# Fitting a minibinder to a Caldilinea response regulator

The surface this binder covers is a patch of helices and neighbouring loops, where aromatic and aliphatic side chains lie among charged and polar ones. It belongs to a response regulator transcription factor from Caldilinea, and the sequence shown may be one domain of that protein.

Target sequence: MWVAHRRDASFRRYLACDAQAPRTPLSVSRRKAMHVYARVSHARALRLVEALGYESIDVDLSCRNAMESTVLEECDLILLDVMDWTDAMQQYLVEWIRLHTFAPIIVMSKRSCRRNISSVLASGADAIVWLDDPFEVNLAHCEAILRRTNRP

The binder has 69 residues and two helices.

Starting design: GDEEERFLKFFDVGFTVAIEVFDIFKERRKDDDDDEDEEEAREIIEEVFRKMQKELRAFKRFRRRRQRR

Structure prediction before any mutation:
């Protein structure tokens, strides 16, 4: 039942886009994930986004005006790839993003880089994904988080 | 409105500057062979962001109170 309502809403939105956007692809817009990094990105982040079935929007925070609230509103997943940042920088980033979106925020890290896990989660991140773990573990963890988000 | 938008843009510029400063100190650390300067720079940057974080939280509370009405 709820699947049918969701499909109907997507269909209506799709038709509206067809009327306004001569552009393509018009088949099915993939949900968008924002991959946020500063200068250097980790290849596994893009691999995760692709495996989860999202279109990646890459945001490099070292660029001026890199993150805008309107782009955040279009994304259904936020993946933070700033593991070498200080805890305070990551906490501020998470809180700033949360001001503009309710989408899941997943923080990528390595155990050697993380000094205070609880502070980042307390700021509003939904999970930490450990690059030390096998990719399949990362993927399963992300899928579990996203499954909860998709259940009203 | 306009004031909220300027506030958020000001913080975005602050991010860019802070990242550049952090990257510069990381580069100097390689040359000095000691993390002393890098550690001091990280502490300064961290304190700046903690102050910005407090202001952001105060702004969020103010915003919530207005939205209740």
């Amino acid at each position: 039942m709820w699947v049918a309502h969701r499909r109907d809403a997507s269909f209506r939105r799709y038709l509206a886009c067809d009327a306004q956007a001569p552009r393509t692809p018009l088949s099915v817009s993939r949900r968008k994930a924002m991959h946020v990094y500063a200068r250097v990105s980790h290849a596994r982040a893009l691999r995760l986004v692709e495996a989860l079935g999202y279109e990646s929007i890459d945001v490099d925070l070292s660029c001026r005006n890199a993150m805008e609230s309107t782009v955040l509103e279009e994304c259904d997943l936020i993946l933070l790839d700033v593991m070498d940042w200080t805890d305070a920088m990551q906490q501020y980033l998470v809180e700033w993003i949360r001001l503009h979106t309710f989408a899941p925020i997943i923080v990528m890290s390595k155990r050697s880089c993380r000094r205070n896990i609880s502070s980042v989660l307390a700021s509003g991140a939904d999970a930490i994904v450990w690059l030390d773990d096998p990719f399949e573990v990362n993927l399963a963890h992300c899928e579990a988080i996203l499954r909860r988000t998709n259940r009203p | 409105g306009d004031e909220e938008e300027r506030f958020l843009k000001f913080f975005d510029v602050g991010f860019t500057v802070a990242i550049e400063v952090f990257d510069i100190f990381k580069e100097r650390r390689k040359d000095d062979d000691d993390d002393e300067d890098e550690e001091e720079a990280r502490e300064i940057i961290e304190e700046v962001f903690r102050k910005m974080q407090k202001e952001l939280r105060a702004f969020k509370r103010f915003r919530r109170r207005r939205q209740r009405r």

All structures and binding outcomes here come from computational prediction, and none from experiment. Each variant mutates the working design, the best binder so far, and is compared with it. Mutations carry forward only where stated.

## K9R, F15Q, F49W and F59L

The starting design has no reliable placement on the target, so its contacts are unknown. What follows from K9R and F15Q in helix 1, with F49W and F59L in helix 2?

Result: The variant is predicted to bind more weakly. Its placement is also uncertain, so contacts cannot explain the loss.

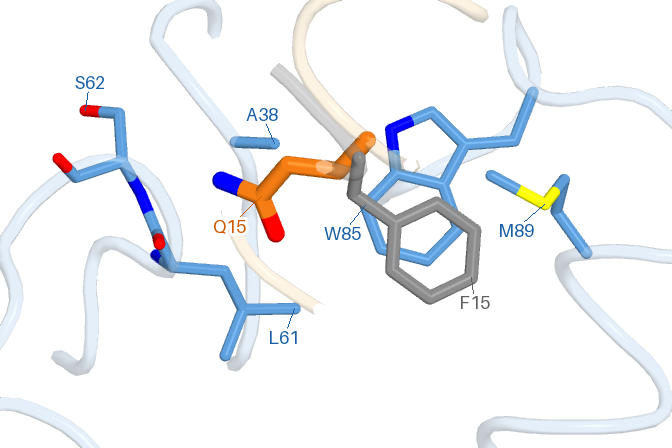
F15Q near target L61, W85 and M89, with the old binder laid onto the new pose, the old side chain gray, the new one orange and target residues blue. Throughout, dashed lines are the polar contacts of just the one model drawn; the text follows the consensus of the predictions, so the two can differ.

## F49M

Binder F49, in helix 2, has no established partners. What happens when flexible methionine replaces its ring?

Result: Predicted binding stays about the same, and the mutation is not kept. The complex remains unresolved, though methionine may preserve enough hydrophobic character to substitute.

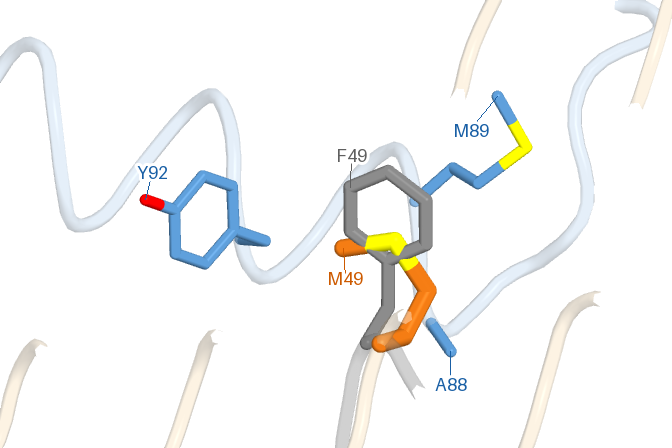
F49M beside target A88, M89 and Y92.

## F49S

How does small, polar serine fare at the same position?

Result: This variant is predicted to bind more weakly. There are no trustworthy contacts to consult, but serine removes hydrophobic bulk and favors helices less, either of which could matter.

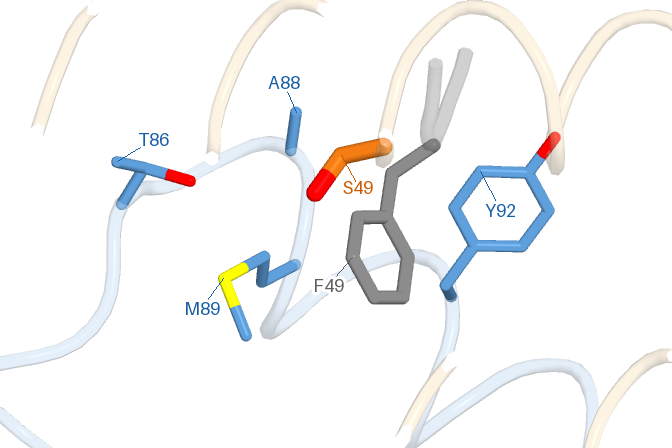
F49S with target T86, A88, M89 and Y92.

## E46Q

The partners of binder E46, in helix 2, are likewise unknown. What is the effect of removing its charge while keeping its length?

Result: Weaker binding is predicted. The binder still cannot be placed, but so conservative a change suggests that the carboxylate itself is useful.

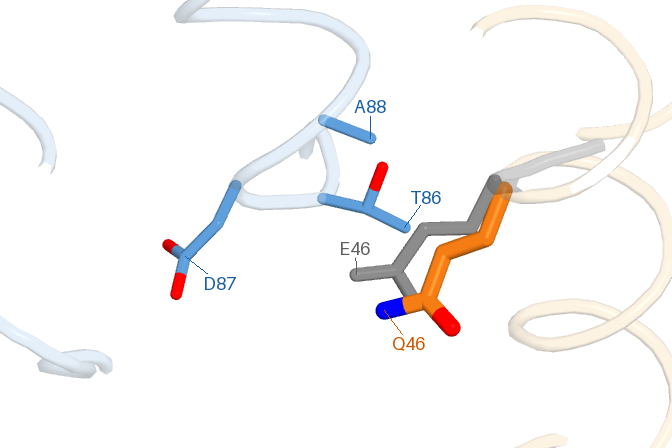
E46Q near target T86, D87 and A88.

## K60A

Binder K60 lies late in helix 2, with no contacts that can be assigned. What does trimming it to alanine do?

Result: The variant is predicted to bind more tightly and becomes the working design. The binder now takes a definite position, with A60 against target L99. A small, helix-favoring side chain probably suits this nonpolar neighbour better than lysine.

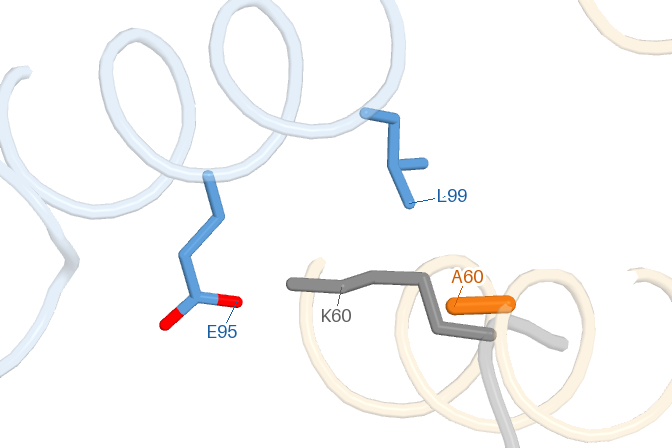
K60A beside target E95 and L99.

## L56F

In helix 2, binder L56 nestles among target Y92, E95, W96 and L99. How does phenylalanine compare?

Result: It is predicted to make the design bind much more weakly, and the placement becomes unreliable. The larger, rigid ring may not fit the space leucine occupies.

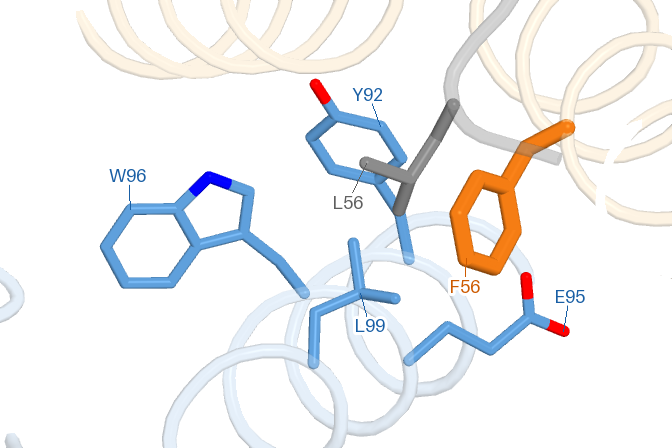
L56F among target Y92, E95, W96 and L99.

## F15A, T16I, E46P and R50H

In helix 1, binder F15 rests against target W85, Y92 and L93, while T16 grazes target L61 and R64. In helix 2, E46 meets target T86 and A88, and R50 brushes target Q91. What happens when all four change?

Result: The variant is predicted to bind far more weakly, with no dependable pose. Losing a well-surrounded ring and putting proline in a helix are plausible causes, though neither is isolated.

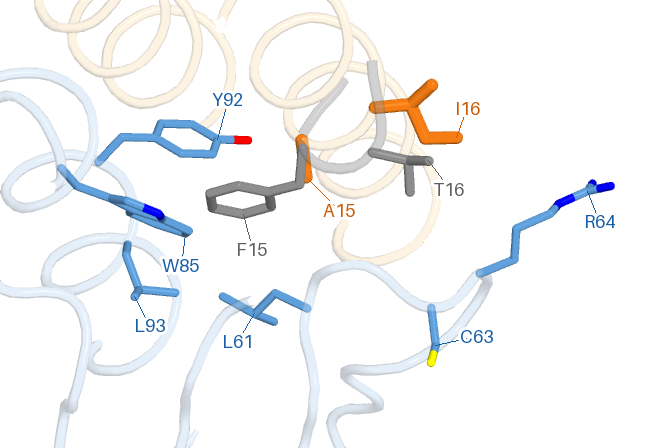
F15A and T16I near target L61, R64, W85, Y92 and L93, with the variant laid onto the earlier design's pose.

## F11L, D23N, K26N and F49Y

In helix 1, binder F11 contacts target Y92 and W96, while D23 and K26 form salt bridges with target R39 and D84, respectively. Binder F49 sits against target A88, M89 and Y92. How does this combination fare?

Result: It is predicted to bind more weakly, and its contacts cannot be assigned. Removing the charge pairs or bringing a hydroxyl into a largely nonpolar patch could contribute.

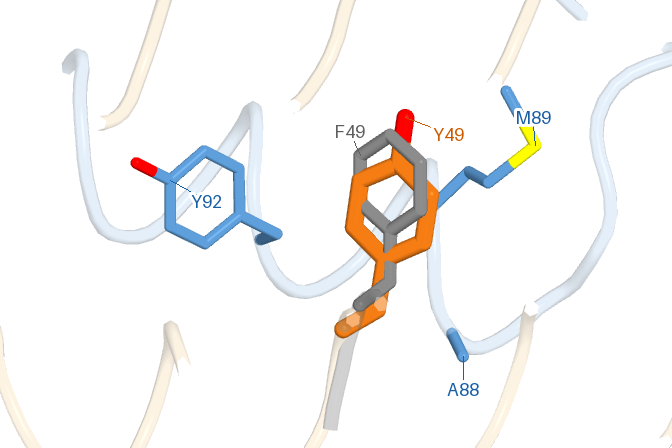
F49Y beside target A88, M89 and Y92.

## Q53L

Binder Q53, in helix 2, hydrogen-bonds to target Q91 and E95 and leans on target Y92. What does leucine do here?

Result: The variant is predicted to bind much more tightly, and Q53L joins the working design. Leucine lies against the same target residues, and elsewhere binder R42 gains a hydrogen bond to the backbone of target D84. Nonpolar contact beside the tyrosine seems worth more than glutamine's hydrogen bonds, which must compete with water.

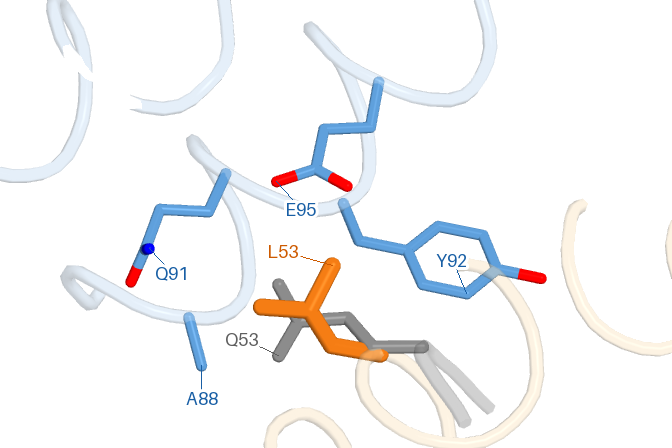
Q53L with target A88, Q91, Y92 and E95.

## E4D, D23N, I45L and E46R

In helix 1, binder E4 has no lasting partner and D23 pairs with target R39. In helix 2, I45 touches target M89, while E46 hydrogen-bonds to target T86 and the backbone of target D87 and A88. What do these mutations do together?

Result: Much weaker binding is predicted. Binder L45 still meets target M89, but N23 loses the salt bridge and R46 only skims target D87 and A88. The lost hydrogen bonds at position 46 are a likely contributor.

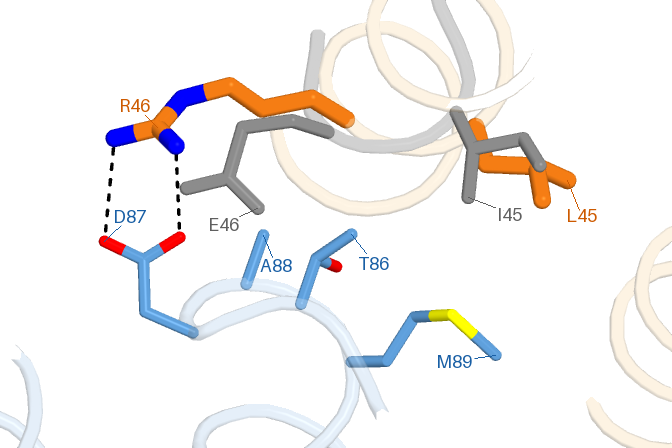
E46R and I45L near target T86, D87, A88 and M89.

## D12R, T16Y, K30E and F49M

In helix 1, binder D12 just reaches target N65, while T16 and K30 make no persistent contact. Binder F49 lies against target A88, M89 and Y92. How does binding respond?

Result: The variant is predicted to bind more tightly, and all four mutations are kept. Binder R12 lies along target M67 and W96 and forms a salt bridge with target E68. Binder Y16 contacts target R64 and M67, hydrogen-bonding to the target's R64 backbone and E68. Binder M49 retains the old partners, and E30 has none. The new contacts at 12 and 16 probably explain the gain, although no variant separates them.

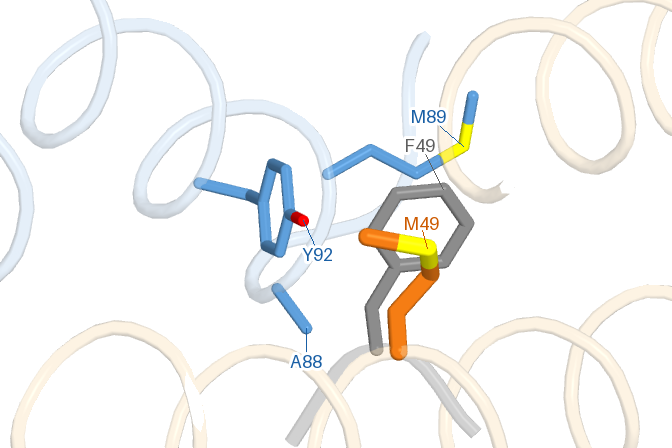
F49M with target A88, M89 and Y92.

## F11L

Binder F11 rests on target Y92 and W96 and has a backbone hydrogen bond with that tyrosine. What happens with leucine instead?

Result: Predicted binding is essentially unchanged, and F11 stays. Leucine keeps the hydrogen bond but loses the ring's packing, which apparently adds little.

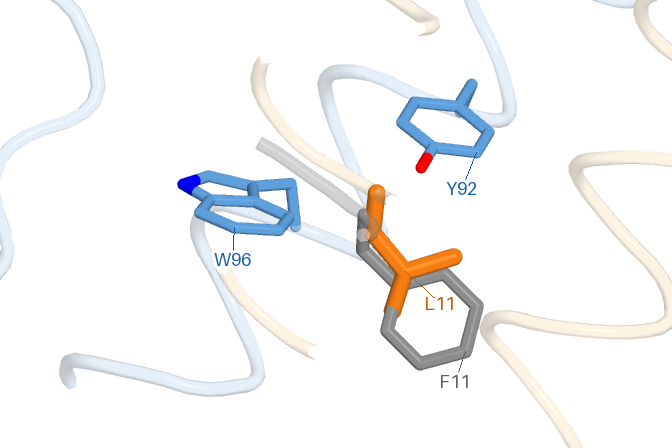
F11L beside target Y92 and W96.

## Y16K, A18L, D23S and R57V

In helix 1, binder Y16 engages target R64, M67 and E68, A18 grazes target M89, and D23 now has no regular partner. In helix 2, R57 hydrogen-bonds to target Q91 and pairs with target E95. What follows from replacing them?

Result: This variant is predicted to bind far more weakly and cannot be placed reliably. Losing the interactions of Y16 and R57 may loosen both helices at once.

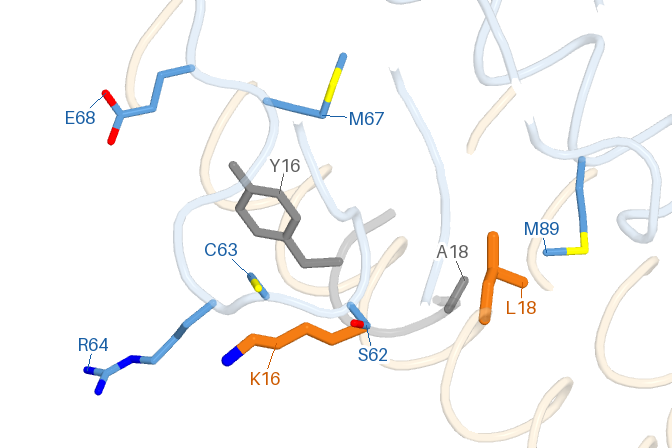
Y16K and A18L near target R64, M67, E68 and M89.

## F22H

Binder F22, in helix 1, sits against target D84, W85 and M89. How does histidine's ring compare?

Result: The design is predicted to bind much more weakly. Histidine keeps those neighbours and adds a hydrogen bond to the backbone of target D84, while binder Y16 loses its bond to target E68. A polar ring probably suits the tryptophan and methionine surface poorly.

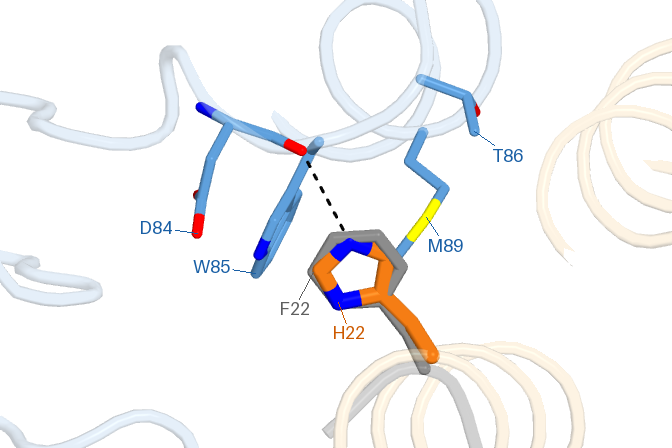
F22H with target D84, W85, T86 and M89.

## E46T

Binder E46 hydrogen-bonds to target T86 and the backbone of target D87 and A88, close to that aspartate's like charge. What does shorter, neutral threonine do?

Result: The prediction is for much weaker binding. Threonine makes only glancing contact with target T86 and A88. Glutamate's reach and charge seem suited to capping the start of this target helix, consistent with the losses in variants carrying glutamine, arginine or proline.

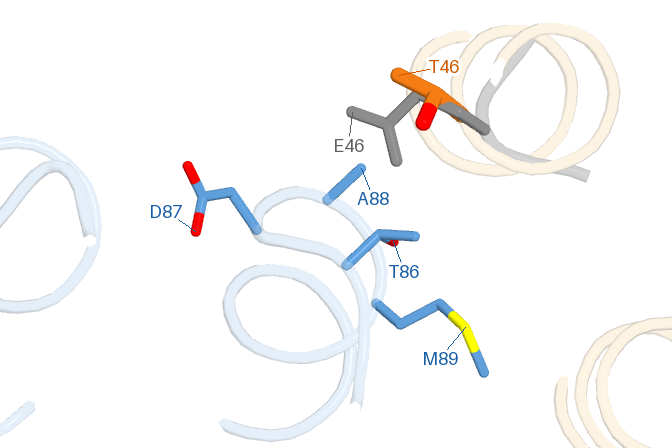
E46T near target T86, D87, A88 and M89.

## R12L, Y16D, M49I and R57N

Binder R12 and Y16 engage the area around target M67 and E68. Binder M49 meets target A88, M89 and Y92, and R57 bonds to target Q91 and E95. How does this set fare?

Result: It is predicted to bind far more weakly, with no credible placement. Removing salt bridges from both helices is a possible cause, but individual effects cannot be separated.

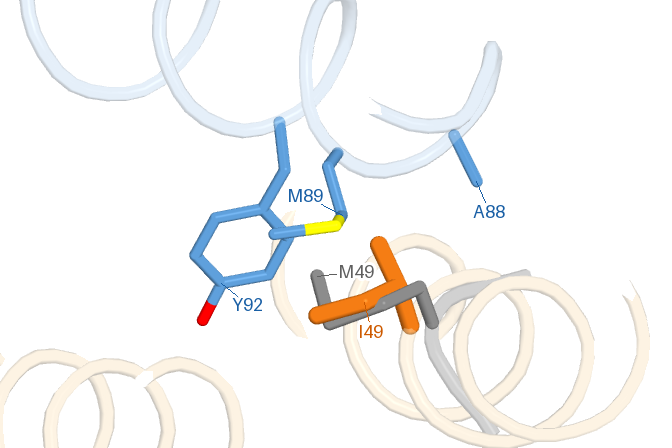
M49I near target A88, M89 and Y92, with the variant laid onto the earlier design's pose.

## G1D

Binder G1 sits in the terminal loop without a stable target contact. What does aspartate do there?

Result: Binding is predicted to stay about level, and G1 remains. Binder E20 gains a salt bridge to target R64, but the aspartate itself finds no partner, which probably explains the indifference.

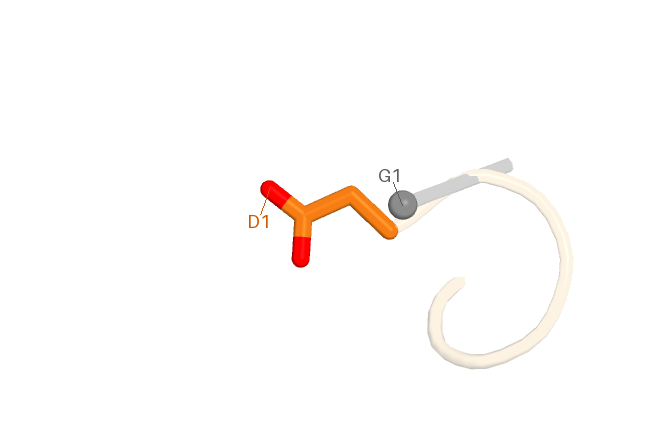
G1D, with no target residue near enough to draw.

## Y16F, E46P, L56I and F59I

Binder Y16 hydrogen-bonds to target R64 and E68, and E46 to target T86 through A88. In helix 2, L56 contacts target Y92, E95 and W96, and F59 meets target L99. What is the combined effect?

Result: The variant is predicted to bind much more weakly, and its pose is uncertain. Proline may distort helix 2 as well as remove glutamate's bonds, though the other mutations could contribute.

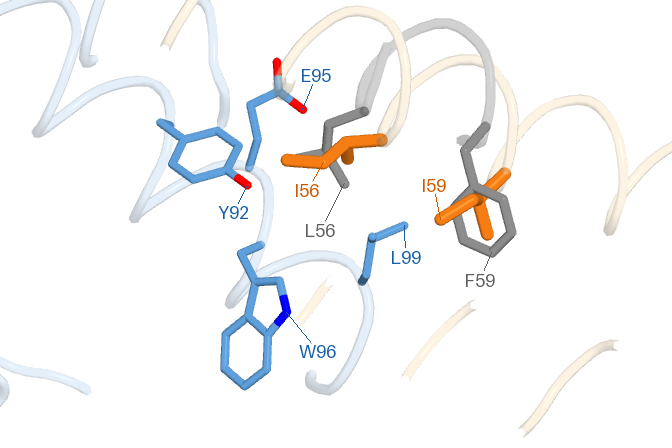
L56I and F59I beside target Y92, E95, W96 and L99.

## L56R

Binder L56 touches acidic target E95 as well as target Y92 and W96. What happens with arginine?

Result: Far weaker binding is predicted, and no reliable contacts emerge. Together with L56F, this suggests a snug, nonpolar site that suits leucine's shape despite the nearby acid.

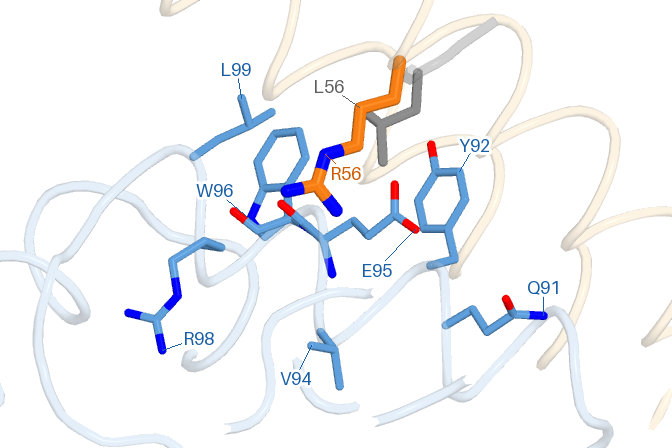
L56R near target Y92, E95, W96 and L99, with the variant laid onto the earlier design's pose.

## The resulting design

The best design carries D12R, T16Y, K30E, F49M, Q53L and K60A, and is predicted to bind much more tightly than the start, with a confidently modelled interface.

Final sequence: GDEEERFLKFFRVGFYVAIEVFDIFKERREDDDDDEDEEEAREIIEEVMRKMLKELRAFARFRRRRQRR

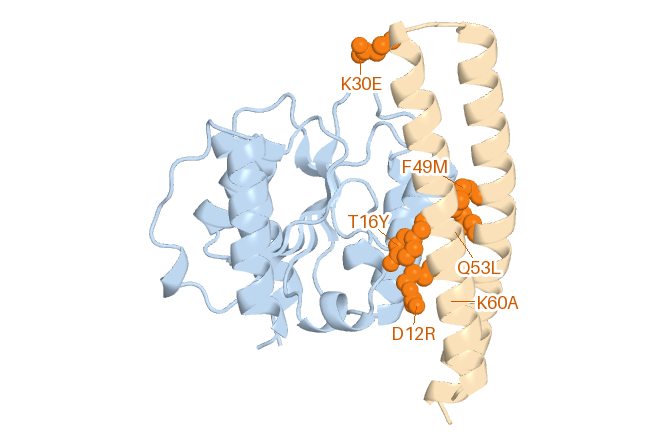
The whole complex, with the target pale blue, the binder pale orange and side chains that differ from the start as orange spheres.

## What this target wants

The predictions favor a hydrophobic binder face over target W85, M89, Y92, W96 and L99. Single mutations support phenylalanine at binder position 22, leucine at 53 and 56, and alanine over lysine at 60. Position 49 accepts phenylalanine or methionine, and position 11 phenylalanine or leucine. Binder F15 also lies in this core, although it is never changed alone.

Around that face, they favor well-placed polar groups, most clearly glutamate at 46, bonding to target T86 and the adjoining backbone. Binder R12 and Y16 facing target E68, and binder R57 facing target E95, also look useful, on the evidence of combined mutations.

The predictions argue against histidine at 22, serine at 49, larger or charged side chains at 56, replacing the glutamate at 46 and, probably, proline within a helix. As positions 22 and 53 suggest, an extra hydrogen bond need not repay the cost of putting a polar group against this target's hydrophobic surface.